Antibody Fv design against a DUF3343 domain-containing protein

A glutamate projecting from a helix marked the site on the target, a DUF3343 domain-containing protein from an Oscillospiraceae bacterium. Beside it lay more acidic and polar residues and a patch of isoleucines. All structures and binding changes here were computed predictions, not measurements.

Target sequence: MKYYIAVFSSITFANRIKKKLENSPGYITLMHTPMQLSEKGCSYSLRFKEDKLNSVIETAKMMNIKIVSIYTEDNNKYIKIQ

Starting Fv: VH: EVQLLESGGRLVQPGGSLTLSCAASGFTFSNYFMSWLRQAPGKGLEWVSGIMLSGSLTYYAASVKGRFTISRDNSKNTLYLQMNSLTADDTAVYYCAKIKPVGIWKYVFDYWGQGTLVTVSS VL: DIQMTQSPSTLSASVGDRVNITCRASQSIDSDLAWYQQKPGKAPKFLMYKASTLYTGVPSRFSGSGSGTEFTLTISSLQPDDFATYYCQHYKSEPWTFGQGTKVEIK

Backbone model:
Amino acid sequence: MKYYIAVFSSITFANRIKKKLENSPGYITLMHTPMQLSEKGCSYSLRFKEDKLNSVIETAKMMNIKIVSIYTEDNNKYIKIQ
Amino acid sequence: EVQLLESGGRLVQPGGSLTLSCAASGFTFSNYFMSWLRQAPGKGLEWVSGIMLSGSLTYYAASVKGRFTISRDNSKNTLYLQMNSLTADDTAVYYCAKIKPVGIWKYVFDYWGQGTLVTVSS
Amino acid sequence: DIQMTQSPSTLSASVGDRVNITCRASQSIDSDLAWYQQKPGKAPKFLMYKASTLYTGVPSRFSGSGSGTEFTLTISSLQPDDFATYYCQHYKSEPWTFGQGTKVEIK
């Protein structure tokens, strides 16, 4: 099962996007960035499937929120894609 | 199953106008950026236009900018292309395509419709 | 704009042959390259992205390689279903442009 992890610099940014998108069908959840993906250990992420990726990208652009990085997640294996 | 069906292609005179439609099904249309591409007879593929989810952000190839307008109606799962000031160089099969996002502003076209032929000839 | 140039333009091959198709970018596109297959009268079919990542359902005889400016699509053992025209496409930056195509024909 393949998921996407979008990393943000603050919980406030991640939560704004989540709240905009949570009323649409589909999985999206707020989480602390996995330790393997965070050098400083103080990052926040959204976890979602492909059907939310464009929504996250567009919402971030419209809210002027920077996505720090994006990973794919498959069986706890992470591959950076942005 | 993802399906895209273009319609509206026909013969038009130079300088004429035409609107293409693309009916989408088998996926949540409002979650995906969409694109039009074209292929002149016997020629290669050319990207024409793209549209984001809300329809407020649109992109055009230089060859069509100012003449073509992409739009979408998410309530009808339909993508549109309004084509104005047509010339013989616009003769092509036009494809509706779903964008697969593979990064921020990094797009490939994972599903295509069958295409609709536009012929611009006097 | 980034220009994509494919070689050869046409390739004649027999079933079972190993086929290589080259795609060259006018400037570095890292690995932001996709391949498409198109049969006459049909829409293109998405094959792979990131130069080498096969899309779901694409046979394992298809593979891709390269980075920067030079890329290769390989069909390890050509099948009757593989006679088609192949296009590369970059997605490094807008506009997203395609190569001119490589037609693979029956020898």
């Amino acid at each position: 099962m393949k998921y996407y992890i979008a990393v943000f610099s603050s919980i406030t940014f991640a939560n704004r996007i989540k709240k905009k998108l949570e009323n649409s069908p589909g999985y999206i959840t707020l989480m602390h960035t996995p330790m393997q993906l965070s050098e400083k250990g103080c990052s926040y992420s959204l976890r979602f499937k492909e059907d939310k990726l464009n929504s996250v990208i567009e919402t971030a652009k419209m809210m002027n929120i920077k996505i720090v990085s994006i990973y794919t997640e498959d069986n706890n294996k992470y591959i950076k894609i942005q | 199953e993802v399906q895209l069906l273009e319609s509206g292609g026909r013969l038009v005179q130079p300088g004429g106008s035409l609107t293409l439609s693309c009916a989408a099904s088998g996926f949540t249309f409002s979650n995906y950026f969409m694109s039009w591409l074209r292929q002149a007879p016997g020629k290669g593929l050319e990207w024409v236009s793209g549209i984001m989810l809300s329809g407020s952000l649109t992109y055009y190839a230089a060859s069509v900018k100012g003449r073509f307008t992409i739009s979408r109606d998410n309530s009808k799962n339909t993508l549109y292309l309004q084509m104005n000031s047509l010339t013989a160089d616009d003769t092509a099969v036009y494809y509706c395509a779903k964008i697969k996002p593979v990064g921020i502003w990094k797009y490939v076209f994972d599903y295509w419709g069958q295409g609709t032929l536009v012929t611009v000839s006097s | 704009d980034i220009q994509m140039t494919q070689s050869p333009s046409t390739l004649s091959a027999s079933v079972g042959d190993r086929v290589n198709i080259t795609c060259r970018a006018s400037q570095s596109i890292d690995s932001d390259l996709a391949w498409y297959q198109q049969k006459p009268g049909k829409a293109p079919k998405f094959l792979m992205y990131k130069a080498s990542t096969l899309y779901t359902g694409v046979p394992s005889r298809f593979s891709g390689s390269g980075s920067g400016t030079e890329f290769t699509l390989t069909i390890s053992s050509l099948q009757p279903d593989d006679f088609a025209t192949y296009y590369c496409q970059h997605y490094k930056s807008e506009p997203w442009t395609f190569g001119q195509g490589t037609k693979v024909e029956i020898k």

Numbering is sequential along each chain, not by an antibody scheme. At the start, heavy-chain CDR-H1 and CDR-H2 met that glutamate, target Glu58, and its helix. CDR-H3 reached the isoleucines and formed a salt bridge from Lys100 to target Glu50.

1. Heavy-chain I104L gave a predicted loss against the starting design. In CDR-H3, Ile104 had nestled among target Ile57, Ile67, Ile70 and Gln82. Leucine kept Ile57 and Gln82, including the backbone hydrogen bond to Gln82, but lost Ile67 and Ile70. Since the two side chains are the same size, the position of the branch probably mattered.

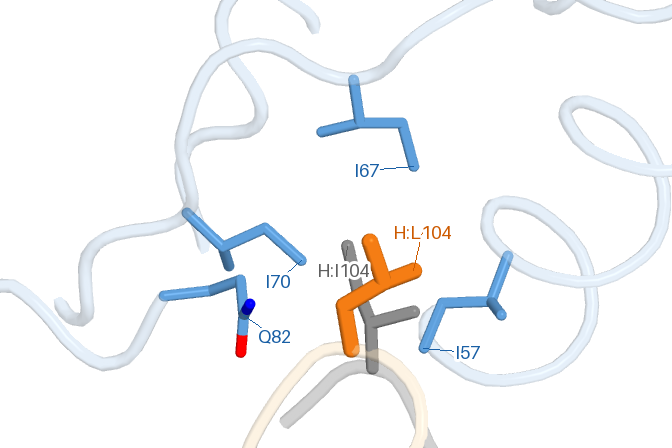
Heavy-chain I104L with target Ile57, Ile67, Ile70 and Gln82, showing the old side chain in gray, the new one in orange and target residues in blue. Throughout, dashed lines are the polar contacts of just the one model drawn; the text follows the consensus of the predictions, so the two can differ.

2. Heavy-chain F33Q+S56R+K98T+Y107W scored far below the starting design. Phe33 in CDR-H1 had rested against target Asn54 and Glu58, while the other three residues only grazed the target. The candidate could not be placed reliably. Losing the Phe33 ring was a plausible cause, but no swap was tested alone.

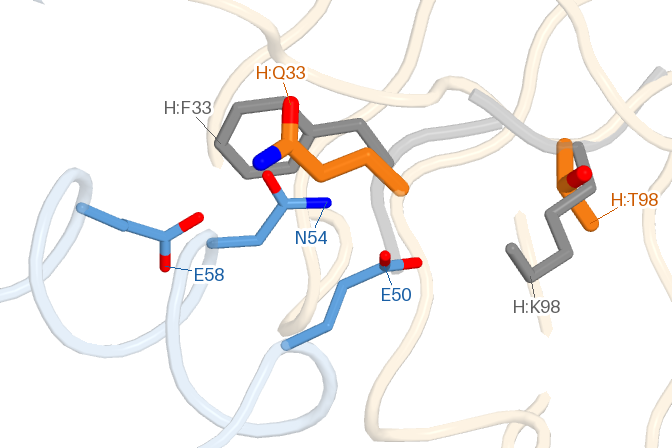
Heavy-chain F33Q+K98T laid onto the earlier design's pose, with target Glu50, Asn54 and Glu58.

3. Light-chain Y49H left predicted affinity about level and was not kept. This framework tyrosine had only brushed target Lys2, and histidine made no lasting contact, so there was apparently little to lose.

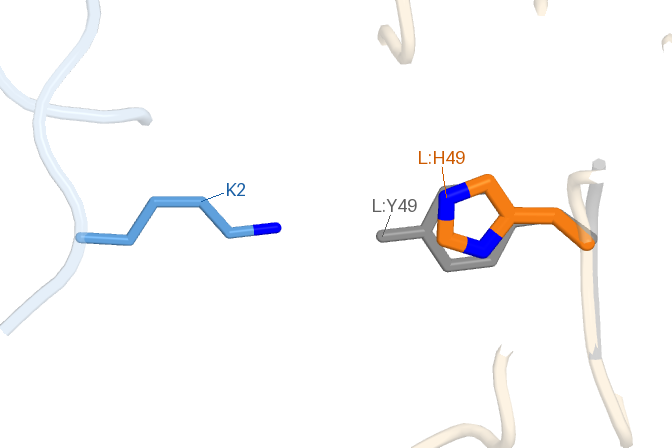
Light-chain Y49H near target Lys2.

4. Heavy-chain P101K brought a large predicted loss. Pro101 in CDR-H3 had sat against target Leu53 and Asn54, and with lysine no dependable binding arrangement emerged. A charged group may have been costly to bury against this partly nonpolar surface.

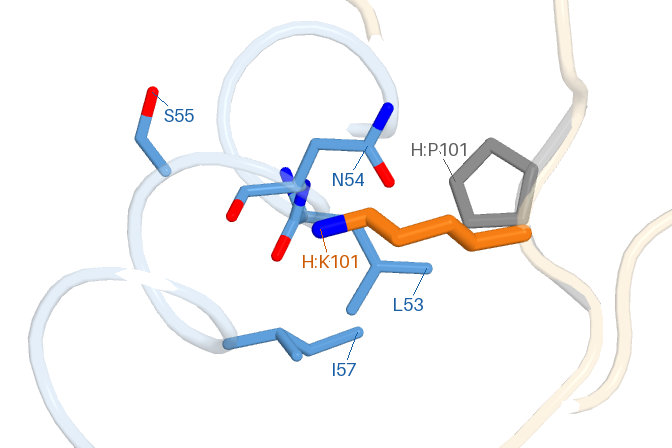
Heavy-chain P101K laid onto the earlier design's pose, with target Leu53, Asn54, Ser55 and Ile57.

5. With heavy-chain L53I, predicted affinity was higher, and the candidate became the best design so far. The CDR-H2 leucine had touched target Asn54, Ser55 and Glu58. Isoleucine kept the first two and the backbone hydrogen bond to Glu58, but no longer pressed against that glutamate. Elsewhere, heavy-chain Pro101 gained contact with target Glu50, and heavy-chain Trp105 lost target Ile57. Moving a nonpolar group off the glutamate may have helped, though these mixed changes offered no clear explanation.

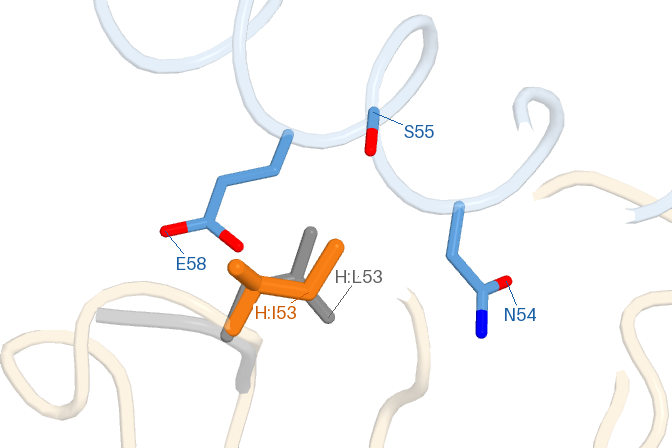
Heavy-chain L53I with target Asn54, Ser55 and Glu58.

6. Heavy-chain F33Y scored far below the best design so far. Tyrosine lay against target Asn54 and Glu58 as phenylalanine had. Heavy-chain Asn31 picked up packing with target Asp51, while heavy-chain Pro101 lost target Glu50. The added hydroxyl may have lacked room or a partner, but the contacts did not account for so large a drop.

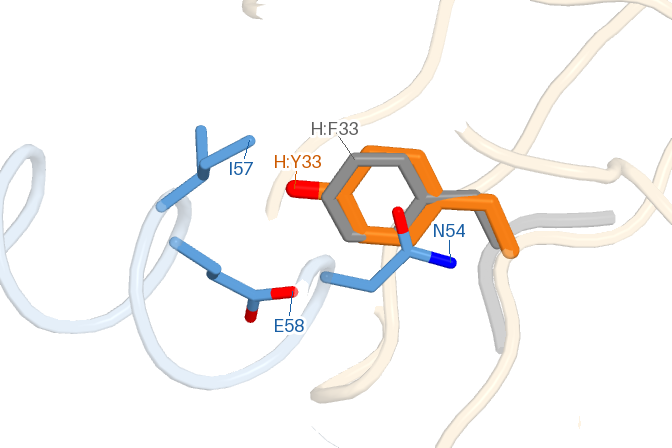
Heavy-chain F33Y with target Asn54, Ile57 and Glu58.

7. Heavy-chain I53T lowered predicted affinity. Threonine kept the backbone hydrogen bond to target Glu58 and added a side-chain one, but gave up isoleucine's packing against target Asn54 and Ser55. Nonpolar bulk seemed worth more here than the new bond, which would have to compete with water.

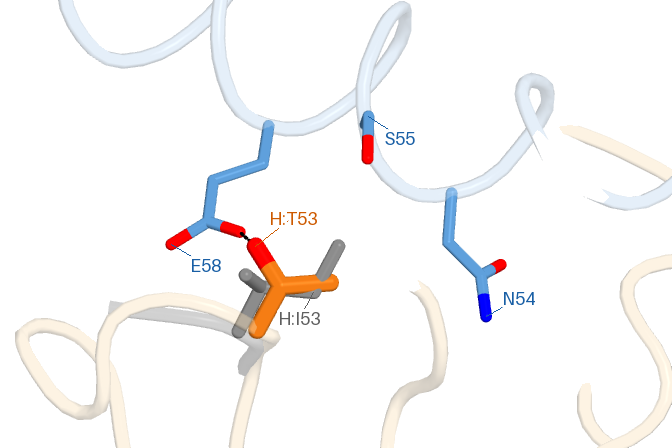
Heavy-chain I53T with target Asn54, Ser55 and Glu58.

8. For heavy-chain N31L+F33M+S54N+I104F, the predicted loss was large. Asn31 had hydrogen-bonded to the backbone of target Asp51, and Ser54 to target Glu58, while Phe33 lay on the helix and Ile104 on the isoleucine patch. With all four replaced, the modelled complex was too uncertain to read, and the loss could not be assigned to any one swap.

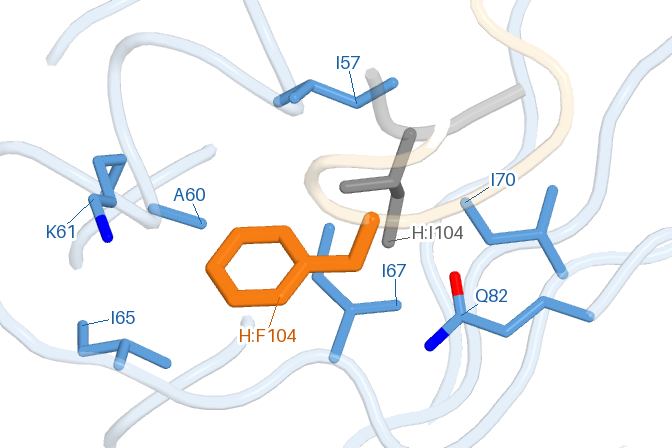
Heavy-chain I104F with target Ile57, Ala60, Lys61, Ile65, Ile67, Ile70 and Gln82.

9. After heavy-chain S54D, predicted affinity was far lower. Ser54 in CDR-H2 had held target Glu58 through both backbone and side-chain hydrogen bonds, and the candidate found no convincing position on the target. Aspartate replaces a hydrogen-bond donor with a negative charge, so repulsion from Glu58 was the likely cause.

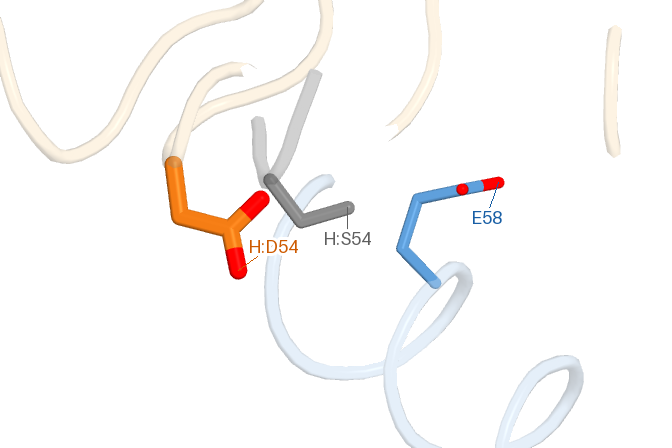
Heavy-chain S54D beside target Glu58.

10. Heavy-chain Y32F scored below the best design so far. Either ring in this CDR-H1 position leaned on target Asp51, but heavy-chain Pro101 lost its contact with target Glu50. The hydroxyl may have suited these acidic surroundings, although no lost hydrogen bond was seen to explain the result.

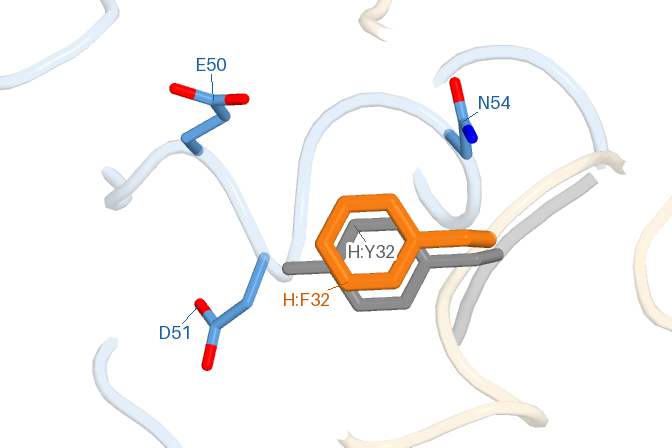
Heavy-chain Y32F with target Glu50, Asp51 and Asn54.

11. Heavy-chain F33M+I104L+K106A with light-chain Y49P produced a large predicted loss. Phe33 and Ile104 had been well seated, whereas Lys106 only skimmed target Gln82 and Tyr49 target Lys2. No trustworthy complex was obtained. I104L had already scored lower alone and probably contributed, but removing the Phe33 ring or putting proline in the framework could also have hurt.

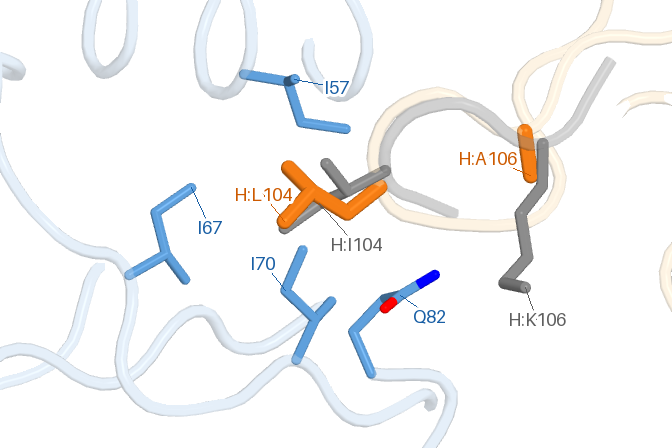
Heavy-chain I104L+K106A with target Ile57, Ile67, Ile70 and Gln82.

12. Heavy-chain P101L gave a predicted gain and was carried forward with L53I. Leucine kept proline's contacts with target Leu53 and Asn54 but not Glu50. Heavy-chain Trp105 regained target Ile57, and heavy-chain Asn31 traded its hydrogen bond to target Asp51 for a backbone one to target Asn54. Heavy-chain Tyr32 lost its packing with Asp51, and heavy-chain Asp110 no longer sat near the like charge of target Glu50. The gain may have come from this resettling. The contrast with lysine suggested that the position accepted a longer side chain if it was nonpolar.

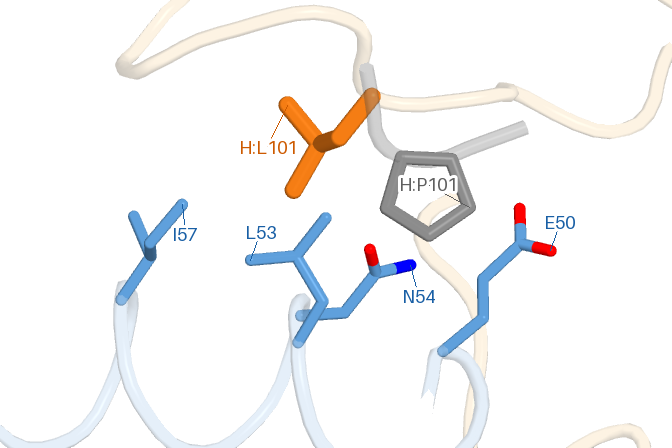
Heavy-chain P101L with target Glu50, Leu53, Asn54 and Ile57.

13. Heavy-chain I99N scored below the new best design so far. Ile99 in CDR-H3 had scarcely reached target Asn54, and asparagine made no stable contact. However, heavy-chain Lys100 lost its salt bridge to target Glu50, and heavy-chain Leu101 and Ile104 lost target Asn54 and Ile57, respectively. New CDR-H1 contacts with target Glu50, Asp51 and Ile57 evidently did not compensate. Ile99 probably supported the shape of its loop.

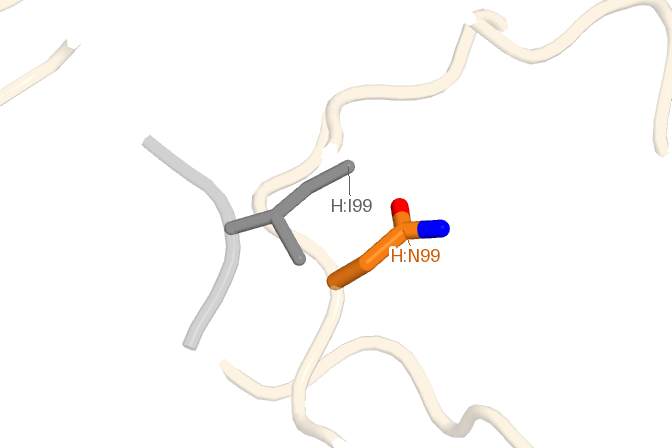
Heavy-chain I99N, with no target residue close enough to be drawn.

14. Heavy-chain M52G+W105F+Y107F with light-chain W96L raised predicted affinity, and all four swaps were kept. Gly52 retained only a trace of methionine's contact with target Glu58, while Phe105 covered target Ile57 and Lys61 as tryptophan had. The other two positions had no consistent target contact before or after. Heavy-chain Ser56, Leu57 and Leu101 gained packing against target Met62, Glu58 and Ile57, respectively, and heavy-chain Ile53 lost target Asn54. Smaller side chains may have let the loops settle closer, but no single swap could be credited.

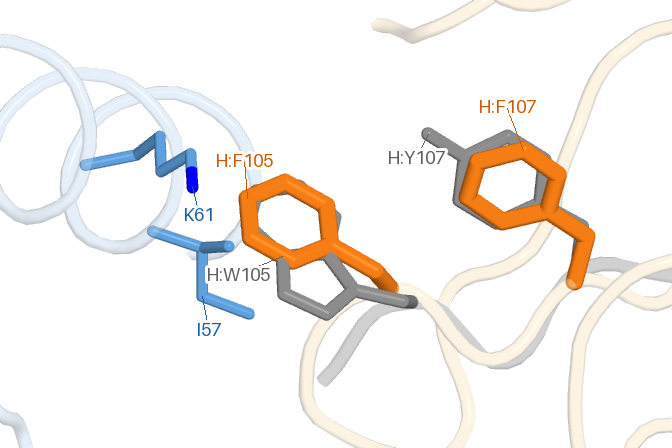
Heavy-chain W105F+Y107F with target Ile57 and Lys61.

15. Heavy-chain Y32F+G52R+I104L+F105Y scored far below the best design so far. Tyr32 and Gly52 had made only glancing contacts, while Ile104 and Phe105 had covered the isoleucine patch and target Lys61. The candidate's placement was unreliable. Y32F and I104L had each brought a predicted loss alone, and arginine may have crowded CDR-H2, but their shares could not be separated.

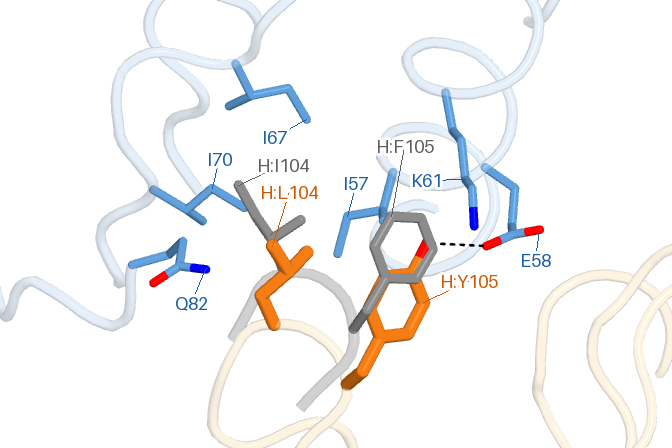
Heavy-chain I104L+F105Y with target Ile57, Glu58, Lys61, Ile67, Ile70 and Gln82.

The overall best was candidate 14, carrying heavy-chain M52G+L53I+P101L+W105F+Y107F and light-chain W96L. It scored far above the starting design, and its interface was predicted with confidence.

Final Fv: VH: EVQLLESGGRLVQPGGSLTLSCAASGFTFSNYFMSWLRQAPGKGLEWVSGIGISGSLTYYAASVKGRFTISRDNSKNTLYLQMNSLTADDTAVYYCAKIKLVGIFKFVFDYWGQGTLVTVSS VL: DIQMTQSPSTLSASVGDRVNITCRASQSIDSDLAWYQQKPGKAPKFLMYKASTLYTGVPSRFSGSGSGTEFTLTISSLQPDDFATYYCQHYKSEPLTFGQGTKVEIK

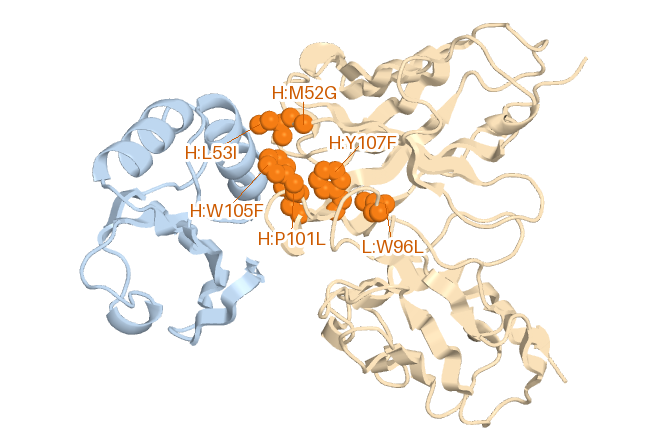
The whole final complex, with the target in pale blue, the binder in pale orange and side chains that differ from the start as orange spheres.

The predictions favored a binder that offered hydrogen-bond donors to target Glu58 and closely fitted nonpolar side chains around it. On the heavy chain, that meant the Ser54 hydroxyl and the backbones of Ile53 and Ser54, with Phe33, Ile53 and Leu57 lying along the target helix. In CDR-H3, they favored leucine at 101 against target Asn54 and Ile57, and isoleucine at 104 across target Ile57, Ile67 and Ile70, with its backbone bonded to target Gln82. The best design also kept an aromatic ring at heavy-chain 105, the salt bridge from Lys100 to target Glu50, and Ile99 as a likely support for the loop.

On the heavy chain, the predictions argued against an acid at 54, lysine at 101, small polar residues at 53 or 99, and replacing several established contacts at once. Even conservative swaps called for care: adding a hydroxyl at 33, removing one at 32 or moving the branch at 104 each lowered predicted affinity.